Nanobody mutations at the interface with a bacterial decarboxylase

An arginine on a helix near the C terminus was the most distinctive residue of the site, offering both a charged tip and a long stem for nonpolar packing. The target was 2-oxo-4-hydroxy-4-carboxy-5-ureidoimidazoline decarboxylase from Pseudomonadota, and the binder was a 118-residue nanobody. All structures were modelled, and every effect on binding came from computation rather than experiment.

Target sequence: MLNPQPSKCALPAFVQAYGSIYEHSPWVAEQLYPNLTAQHDQALVMASAMQAIVDHAGEALQLALLRAHPELVGKLELAELTRESQSEQTGAGLTECTPDEFAEFRELNERYNQRFGFPFIFAVGGFHRSDILASFRARVENDPATEFATALNQVHRIGRLRLNAMETSQ

Starting nanobody: EVQLQASGGGLVQPGGSLRLSCAASGITVSDVNMSWYRQAPGKQREVVATIFSTGYTSYQDSVEGRFTISRDMAKNTVYLQMNSLKPEDTAVYFCNALDLSWLVTQYWGQGTQVTVSS

Predicted structure:
């Protein structure tokens, strides 16, 4: 059961709780709200409904959604400066990047942005930095249509992870 | 390192009040969803109250109107004010932080015992 239960929310409450499931894109929650049912109180159903809204929103909104994401390299630079890391508790190891790994992330990030016009998006939960690098190396070589679809799929995965984390036992 | 330190539990009579505190370090309480959970003996851990990063608050039906979650950003602390306590509120209470930003990460504090008995 999602906390708070979507079917029991007024619109302002729903947007305050679920408006950021898709990064800086509260229109996803706003568009879903009129069609909420008790079935949407389950994270899986809610995730599918939000994904469907994004998939049918058209390329302009989808591109804006992709561009709303922070760059992974920017997060790595911030984590290095502060020394304290939340990634150690997730097992991703992002604060343990060697200078060579960090340089590669930066180089790939520059090439990726230049080719595609949106940041590299990867749902990092459950992956080590070597897996993320391998994905980055492969994806920077994708044709633009393939990479747009791949990035959008990663956004959907982030949304599913966020909704699953808001589900409490019942 | 993220740490959540819960305190303020104790023994209280039915109808009494307690205030739980959850002091956070390594995260900012306004950047995450902060929750209180409780676990009674032989029961599953359940969410009691949540204050979302947006400031929206949500309550379990059985505590709504009696419990109030709040935060003090200057002290980086989340509170649970528990009024009109009942024997059914007897449980270990846990503070939880859910970071939905870059990494989807969850943090748990140590439990604090609340006992409501005459």
């Amino acid at each position: 059961m999602l906390n708070p239960q979507p079917s029991k929310c007024a619109l302002p409450a729903f947007v305050q709780a679920y408006g950021s499931i898709y990064e800086h894109s509260p229109w996803v929650a706003e568009q879903l709200y009129p069609n909420l049912t008790a079935q949407h109180d389950q994270a899986l159903v809610m995730a599918s409904a939000m994904q469907a809204i994004v998939d049918h929103a058209g390329e302009a909104l989808q591109l804006a959604l992709l561009r709303a994401h922070p760059e992974l390299v920017g997060k790595l630079e911030l984590a290095e400066l502060t020394r304290e890391s939340q990634s150690e508790q997730t097992g991703a190891g992002l604060t343990e990047c060697t200078p060579d790994e960090f340089a590669e992330f930066r180089e790939l990030n520059e090439r990726y942005n230049q080719r595609f016009g949106f940041p590299f998006i990867f749902a990092v939960g459950g992956f080590h930095r070597s897996d993320i690098l391998a994905s980055f190396r492969a994806r920077v070589e994708n044709d633009p249509a393939t990479e747009f679809a791949t990035a959008l799929n990663q956004v959907h995965r982030i949304g599913r992870l966020r909704l699953n984390a808001m589900e409490t036992s019942q | 390192e993220v740490q959540l330190q819960a305190s303020g539990g104790g023994l209280v009579q039915p109808g009494g009040s307690l205030r739980l505190s959850c002091a956070a370090s390594g995260i900012t309480v306004s950047d995450v969803n902060m929750s209180w959970y409780r676990q009674a003996p032989g029961k599953q851990r359940e969410v009691v109250a949540t204050i979302f990063s947006t400031g929206y608050t949500s309550y379990q039906d059985s505590v709504e109107g009696r419990f109030t979650i709040s935060r003090d950003m200057a002290k980086n602390t989340v509170y649970l004010q528990m009024n009109s306590l009942k024997p059914e509120d007897t449980a270990v209470y846990f503070c939880n932080a859910l970071d939905l930003s870059w990494l989807v990460t969850q943090y748990w504090g140590q439990g604090t015992q609340v006992t409501v008995s005459s």

Residues are numbered sequentially along each chain, not by an antibody scheme. In the starting model, the binder's CDR2 loop lay against the target's N-terminal region, from Asn3 to Ala17. CDR3 met the helix bearing that arginine, Arg162, and reached across to target Lys75, Thr90, Leu94 and Val124. Each variant was compared with the baseline, the best design at that point.

When binder Tyr56 in CDR2 was changed to Leu, the nanobody was predicted to bind better. The tyrosine had packed against target Pro4, Ala13 and Gln16. Leucine gave up Pro4 and reached Ala17, while binder Phe52 gained contact with target Asn3. A compact aliphatic side chain probably fitted this alanine-rich helix face more closely. The variant became the baseline.

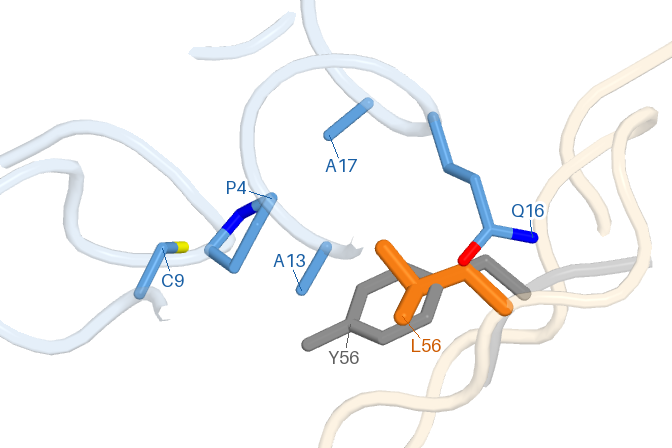
Tyr56 to Leu beside target Pro4, Ala13, Gln16 and Ala17, with the old side chain gray, the new one orange and target residues blue. Dashes in these pictures mark polar contacts in a single prediction; the text follows the consensus of the predictions, so the two can differ.

Ser58 to Asn, also in CDR2, gave stronger predicted binding than the baseline. Asparagine kept the serine's hydrogen bond to target Asn3 and added packing against Pro4. That extra reach apparently outweighed the loss of a salt bridge between binder Asp61 and target Lys8. The mutation was carried forward.

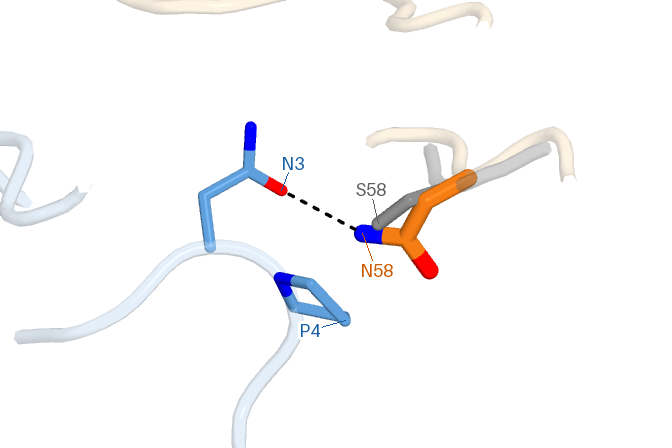
Ser58 to Asn beside target Asn3 and Pro4.

Leu56 was next changed back to Tyr, and predicted affinity worsened. The ring again traded target Ala17 for Pro4. Binder Phe52 picked up Ala17 and binder Trp102 touched target Ala79, but these gains did not compensate. Leucine was thus preferred with either serine or asparagine at position 58, and it was retained.

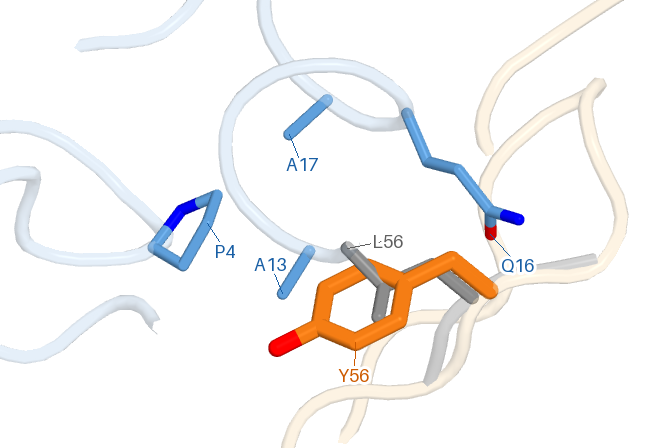
Leu56 to Tyr beside target Pro4, Ala13, Gln16 and Ala17.

Leu56 to His appeared to compromise modelled binding severely. The variant could not be placed reliably on the target, so its contacts were unknown. A polar ring was plausibly a poor substitute for leucine against the methyl groups of target Ala13 and Ala17.

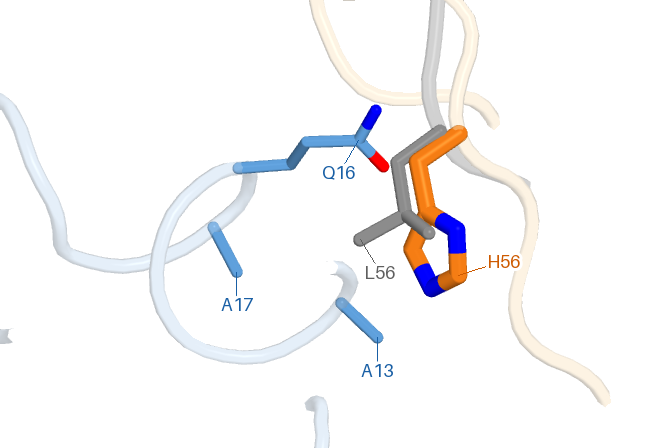
Leu56 to His near target Ala13, Gln16 and Ala17.

With Ser101 in CDR3 changed to Asp, the nanobody was expected to bind better. Both residues only grazed target Arg162, so the contacts did not explain the gain. Longer-range attraction between the carboxylate and the arginine was one possibility, although no salt bridge was seen. Asp101 joined the baseline.

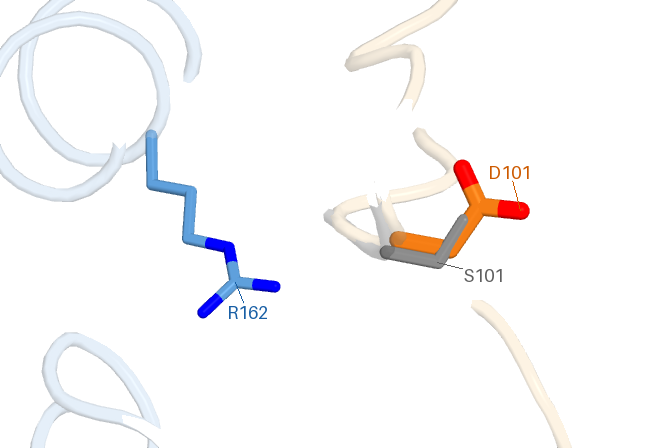
Ser101 to Asp near target Arg162.

Leu100 to Asp, one position earlier, was computed to bind far more weakly than the baseline. Leucine had packed against target Arg162 and Met166 while its backbone hydrogen-bonded to Arg162. The variant had no dependable binding mode. This position probably needed nonpolar surface against the methionine and the arginine's stem, which a nearby opposite charge could not replace.

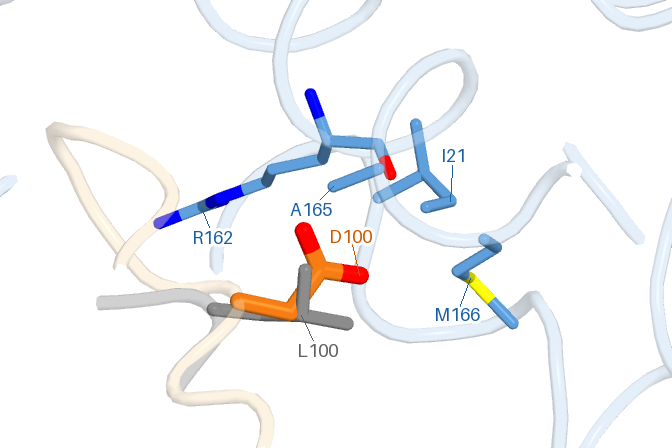
Leu100 to Asp, laid onto the earlier design's pose, with target Arg162, Ala165 and Met166.

After Leu98 in CDR3 was mutated to Arg, predicted affinity fell sharply. Leucine had rested on target Ala165 and Met166, and the arginine variant yielded no trustworthy complex. A long, charged side chain was likely a poor match for this small nonpolar patch.

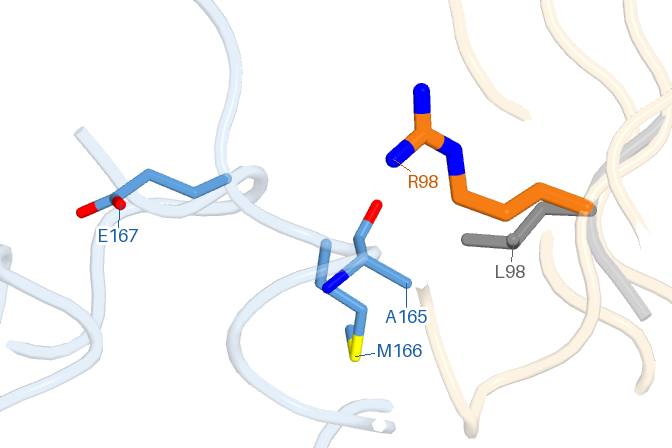
Leu98 to Arg, laid onto the earlier design's pose, with target Ala165, Met166 and Glu167.

Gly26 to Leu in CDR1 appeared neutral for predicted binding. Neither residue made lasting contact with the target, so the added hydrophobic surface presumably had nothing to pack against. The baseline kept glycine.

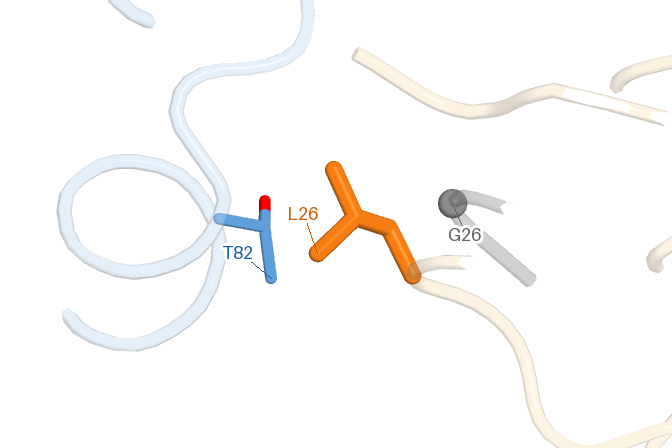
Gly26 to Leu, shown with target Thr82.

When Leu103 in CDR3 became Ser, the nanobody was predicted to bind about equally well. Leucine had packed against target Thr90 and Val124, whereas serine only brushed Val124 and Gly125. The lost packing apparently contributed little, but with no clear gain the mutation was not adopted.

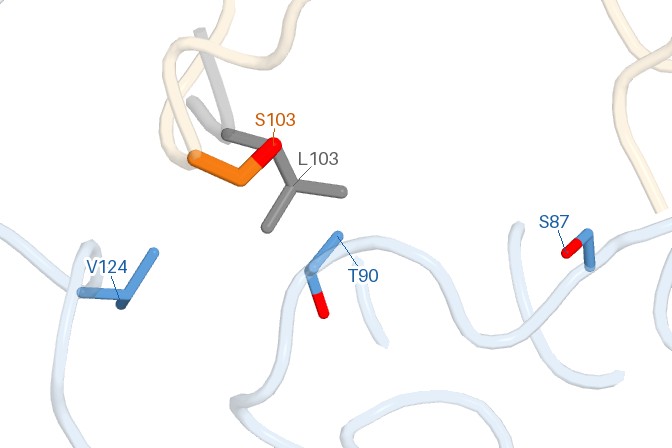
Leu103 to Ser beside target Ser87, Thr90 and Val124.

Leu100 to Val was weaker than the baseline in predicted binding. The backbone hydrogen bond to target Arg162 survived, but packing against Arg162 and Met166 was lost. Valine, although nonpolar, seemed too short to reach them. Its penalty was milder than that of aspartate, suggesting that both length and hydrophobicity mattered.

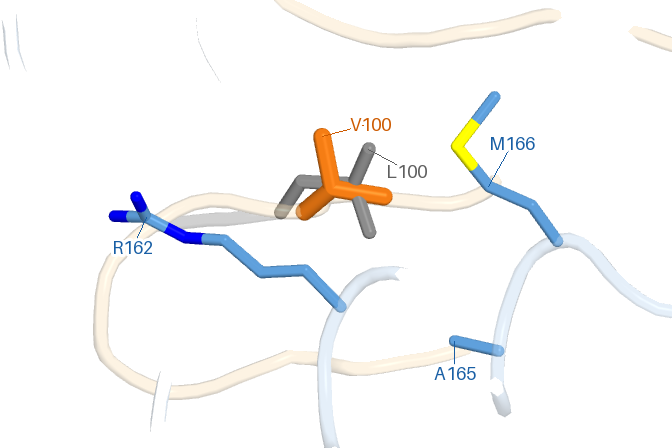
Leu100 to Val beside target Arg162, Ala165 and Met166.

Leu103 was then mutated to Asn, and computed affinity was roughly maintained. Asparagine packed against target Thr90 and Val124 as leucine had. Together with the serine variant, this indicated that the position did not need a hydrophobic residue. Leucine stayed in the baseline.

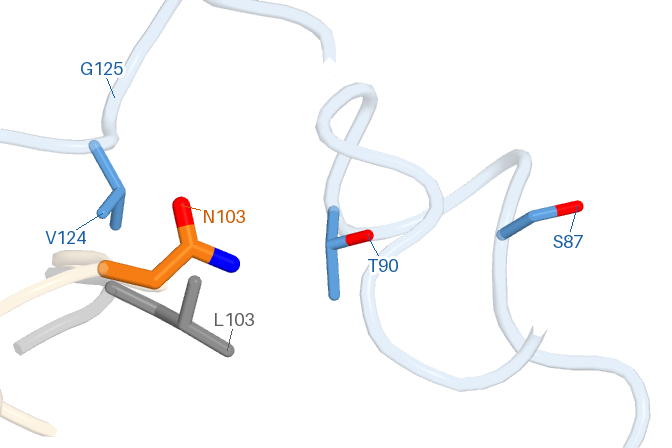
Leu103 to Asn beside target Ser87, Thr90, Val124 and Gly125.

Thr54 to Val in CDR2 appeared to reduce modelled binding. Both residues packed against target Gln16, but only threonine hydrogen-bonded to its backbone. Valine has nearly the same shape, with a methyl in place of the hydroxyl, so the missing hydrogen bond was the likely cause.

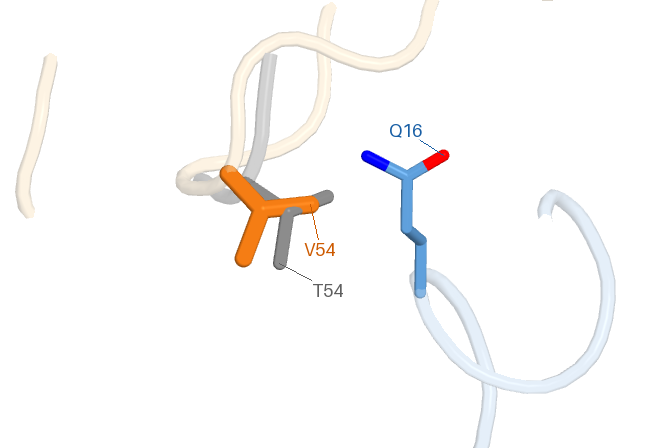
Thr54 to Val beside target Gln16.

With Phe52 in CDR2 changed to Ile, the nanobody was expected to bind far worse. In the baseline, the ring spanned target Asn3, Pro4 and Met166, linking the two ends of the target chain. Isoleucine packed against Gln16 and Ala17 instead. Binder Thr54 also lost its hydrogen bond and packing with Gln16, and binder Leu56 lost Ala17. The ring therefore seemed to position its CDR2 neighbors as well as make its own contacts.

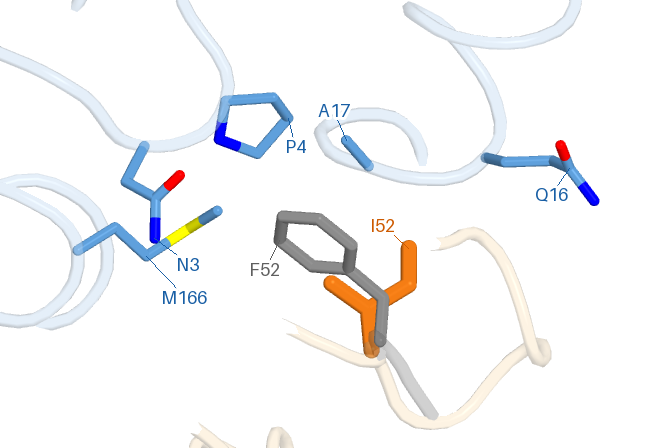
Phe52 to Ile among target Asn3, Pro4, Gln16, Ala17 and Met166.

Trp102 to Asp in CDR3 gave much weaker predicted binding than the baseline. The indole had packed against target Lys75, Gln86, Leu94 and Val124, and without it no convincing placement emerged. A small carboxylate probably could not cover this broad, partly nonpolar surface, even with a lysine nearby.

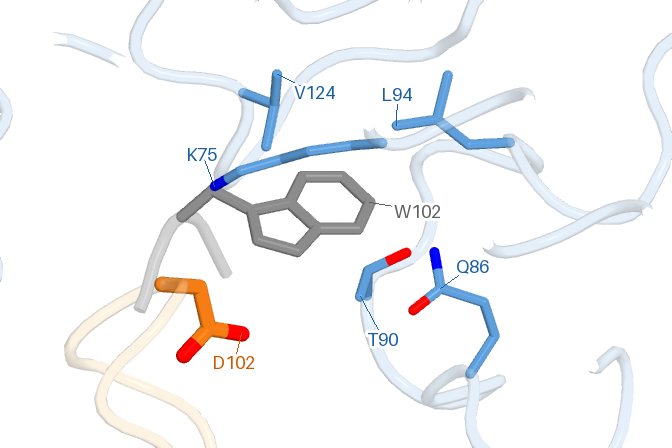
Trp102 to Asp, laid onto the earlier design's pose, with target Lys75, Gln86, Thr90, Leu94 and Val124.

Leu98 was mutated to Asp, and predicted affinity worsened greatly. As with arginine, the complex could not be modelled with confidence. Charges of both signs had now fared badly in place of the leucine against target Ala165 and Met166, consistent with a need for nonpolar packing.

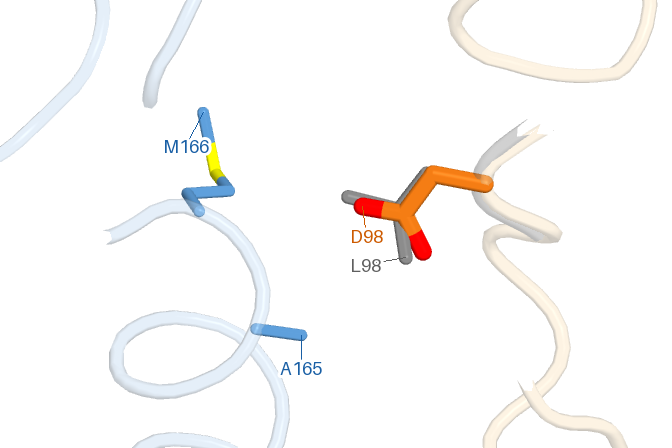
Leu98 to Asp, laid onto the earlier design's pose, with target Ala165 and Met166.

Asn58 to Lys appeared to compromise computed binding heavily. Asparagine had hydrogen-bonded to target Asn3 and packed against Pro4, while the lysine variant's placement was too uncertain to interpret. Since serine and asparagine both made that bond, the position seemed to suit a short, neutral polar group rather than a long cation.

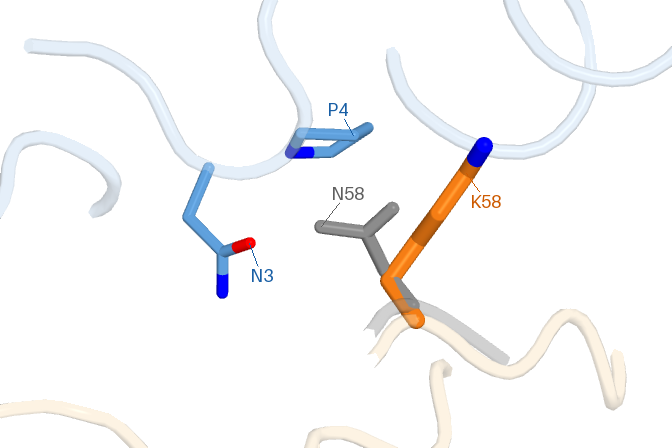
Asn58 to Lys near target Asn3 and Pro4.

When Leu98 was replaced with Trp, the nanobody was predicted to bind far worse, again without a reliable binding mode. Hydrophobicity alone was apparently insufficient. The indole was probably too bulky for the space that leucine occupied against target Ala165 and Met166.

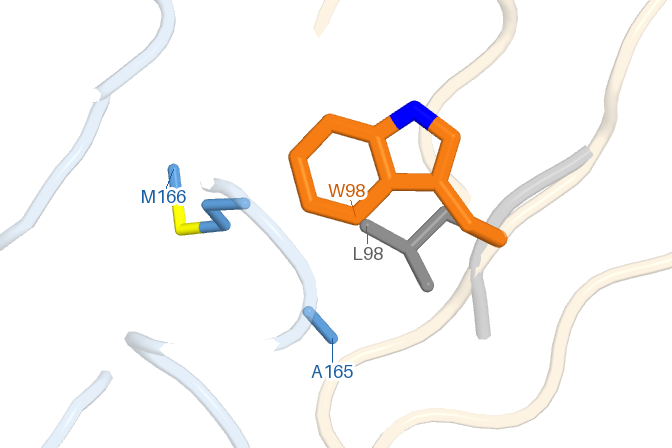
Leu98 to Trp, laid onto the earlier design's pose, with target Ala165 and Met166.

Thr54 to Leu was weaker than the baseline in predicted binding. Like valine, leucine packed against target Gln16 but lost the hydrogen bond to its backbone. Binder Leu56 gained a backbone hydrogen bond to Gln16 while losing contact with Ala17, a shift that did not make up the difference. Both substitutions pointed to the value of the hydroxyl, and threonine was retained.

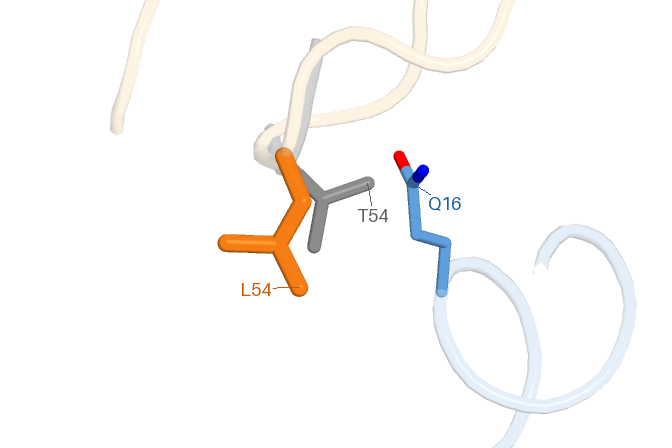
Thr54 to Leu beside target Gln16.

The best design overall carried Tyr56 to Leu, Ser58 to Asn and Ser101 to Asp. It was predicted to bind far better than the starting nanobody, and its interface was modelled with confidence.

Final nanobody: EVQLQASGGGLVQPGGSLRLSCAASGITVSDVNMSWYRQAPGKQREVVATIFSTGLTNYQDSVEGRFTISRDMAKNTVYLQMNSLKPEDTAVYFCNALDLDWLVTQYWGQGTQVTVSS

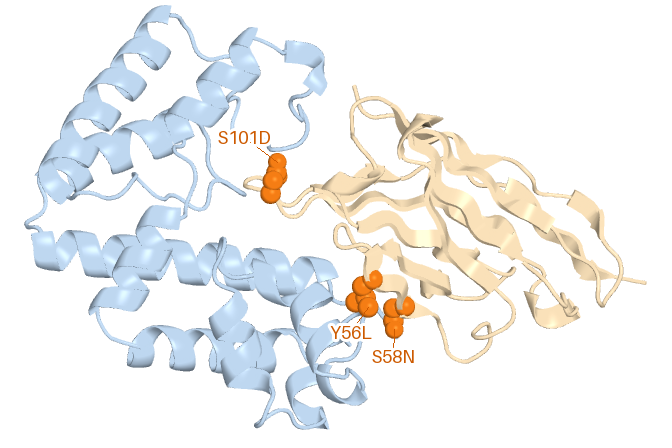
The final complex, with the target pale blue, the binder pale orange and the side chains that differ from the start as orange spheres.

Taken together, the predictions favored a binder with closely fitted nonpolar side chains at the center of the interface. These were leucines at 98 and 100 against the target's Arg162 to Met166 stretch, phenylalanine at 52 bridging target Pro4 and Met166, and tryptophan at 102 against target Lys75, Leu94 and Val124. At the target's N-terminal region, they favored leucine at 56 on Ala13 and Ala17, threonine at 54 bonding to the Gln16 backbone, and asparagine at 58 bonding to Asn3. Aspartate was preferred to serine at 101, on the fringe near Arg162, while positions 26 and 103 tolerated the changes tried.

The predictions argued against charge at 98, aspartate at 100 or 102, lysine at 58, and the tyrosine or histidine ring at 56. They also disfavored enlarging Leu98, shortening Leu100, and removing the Phe52 ring or the Thr54 hydroxyl. On this target, a charge was favored only at the edge of the interface, where it displaced no packing.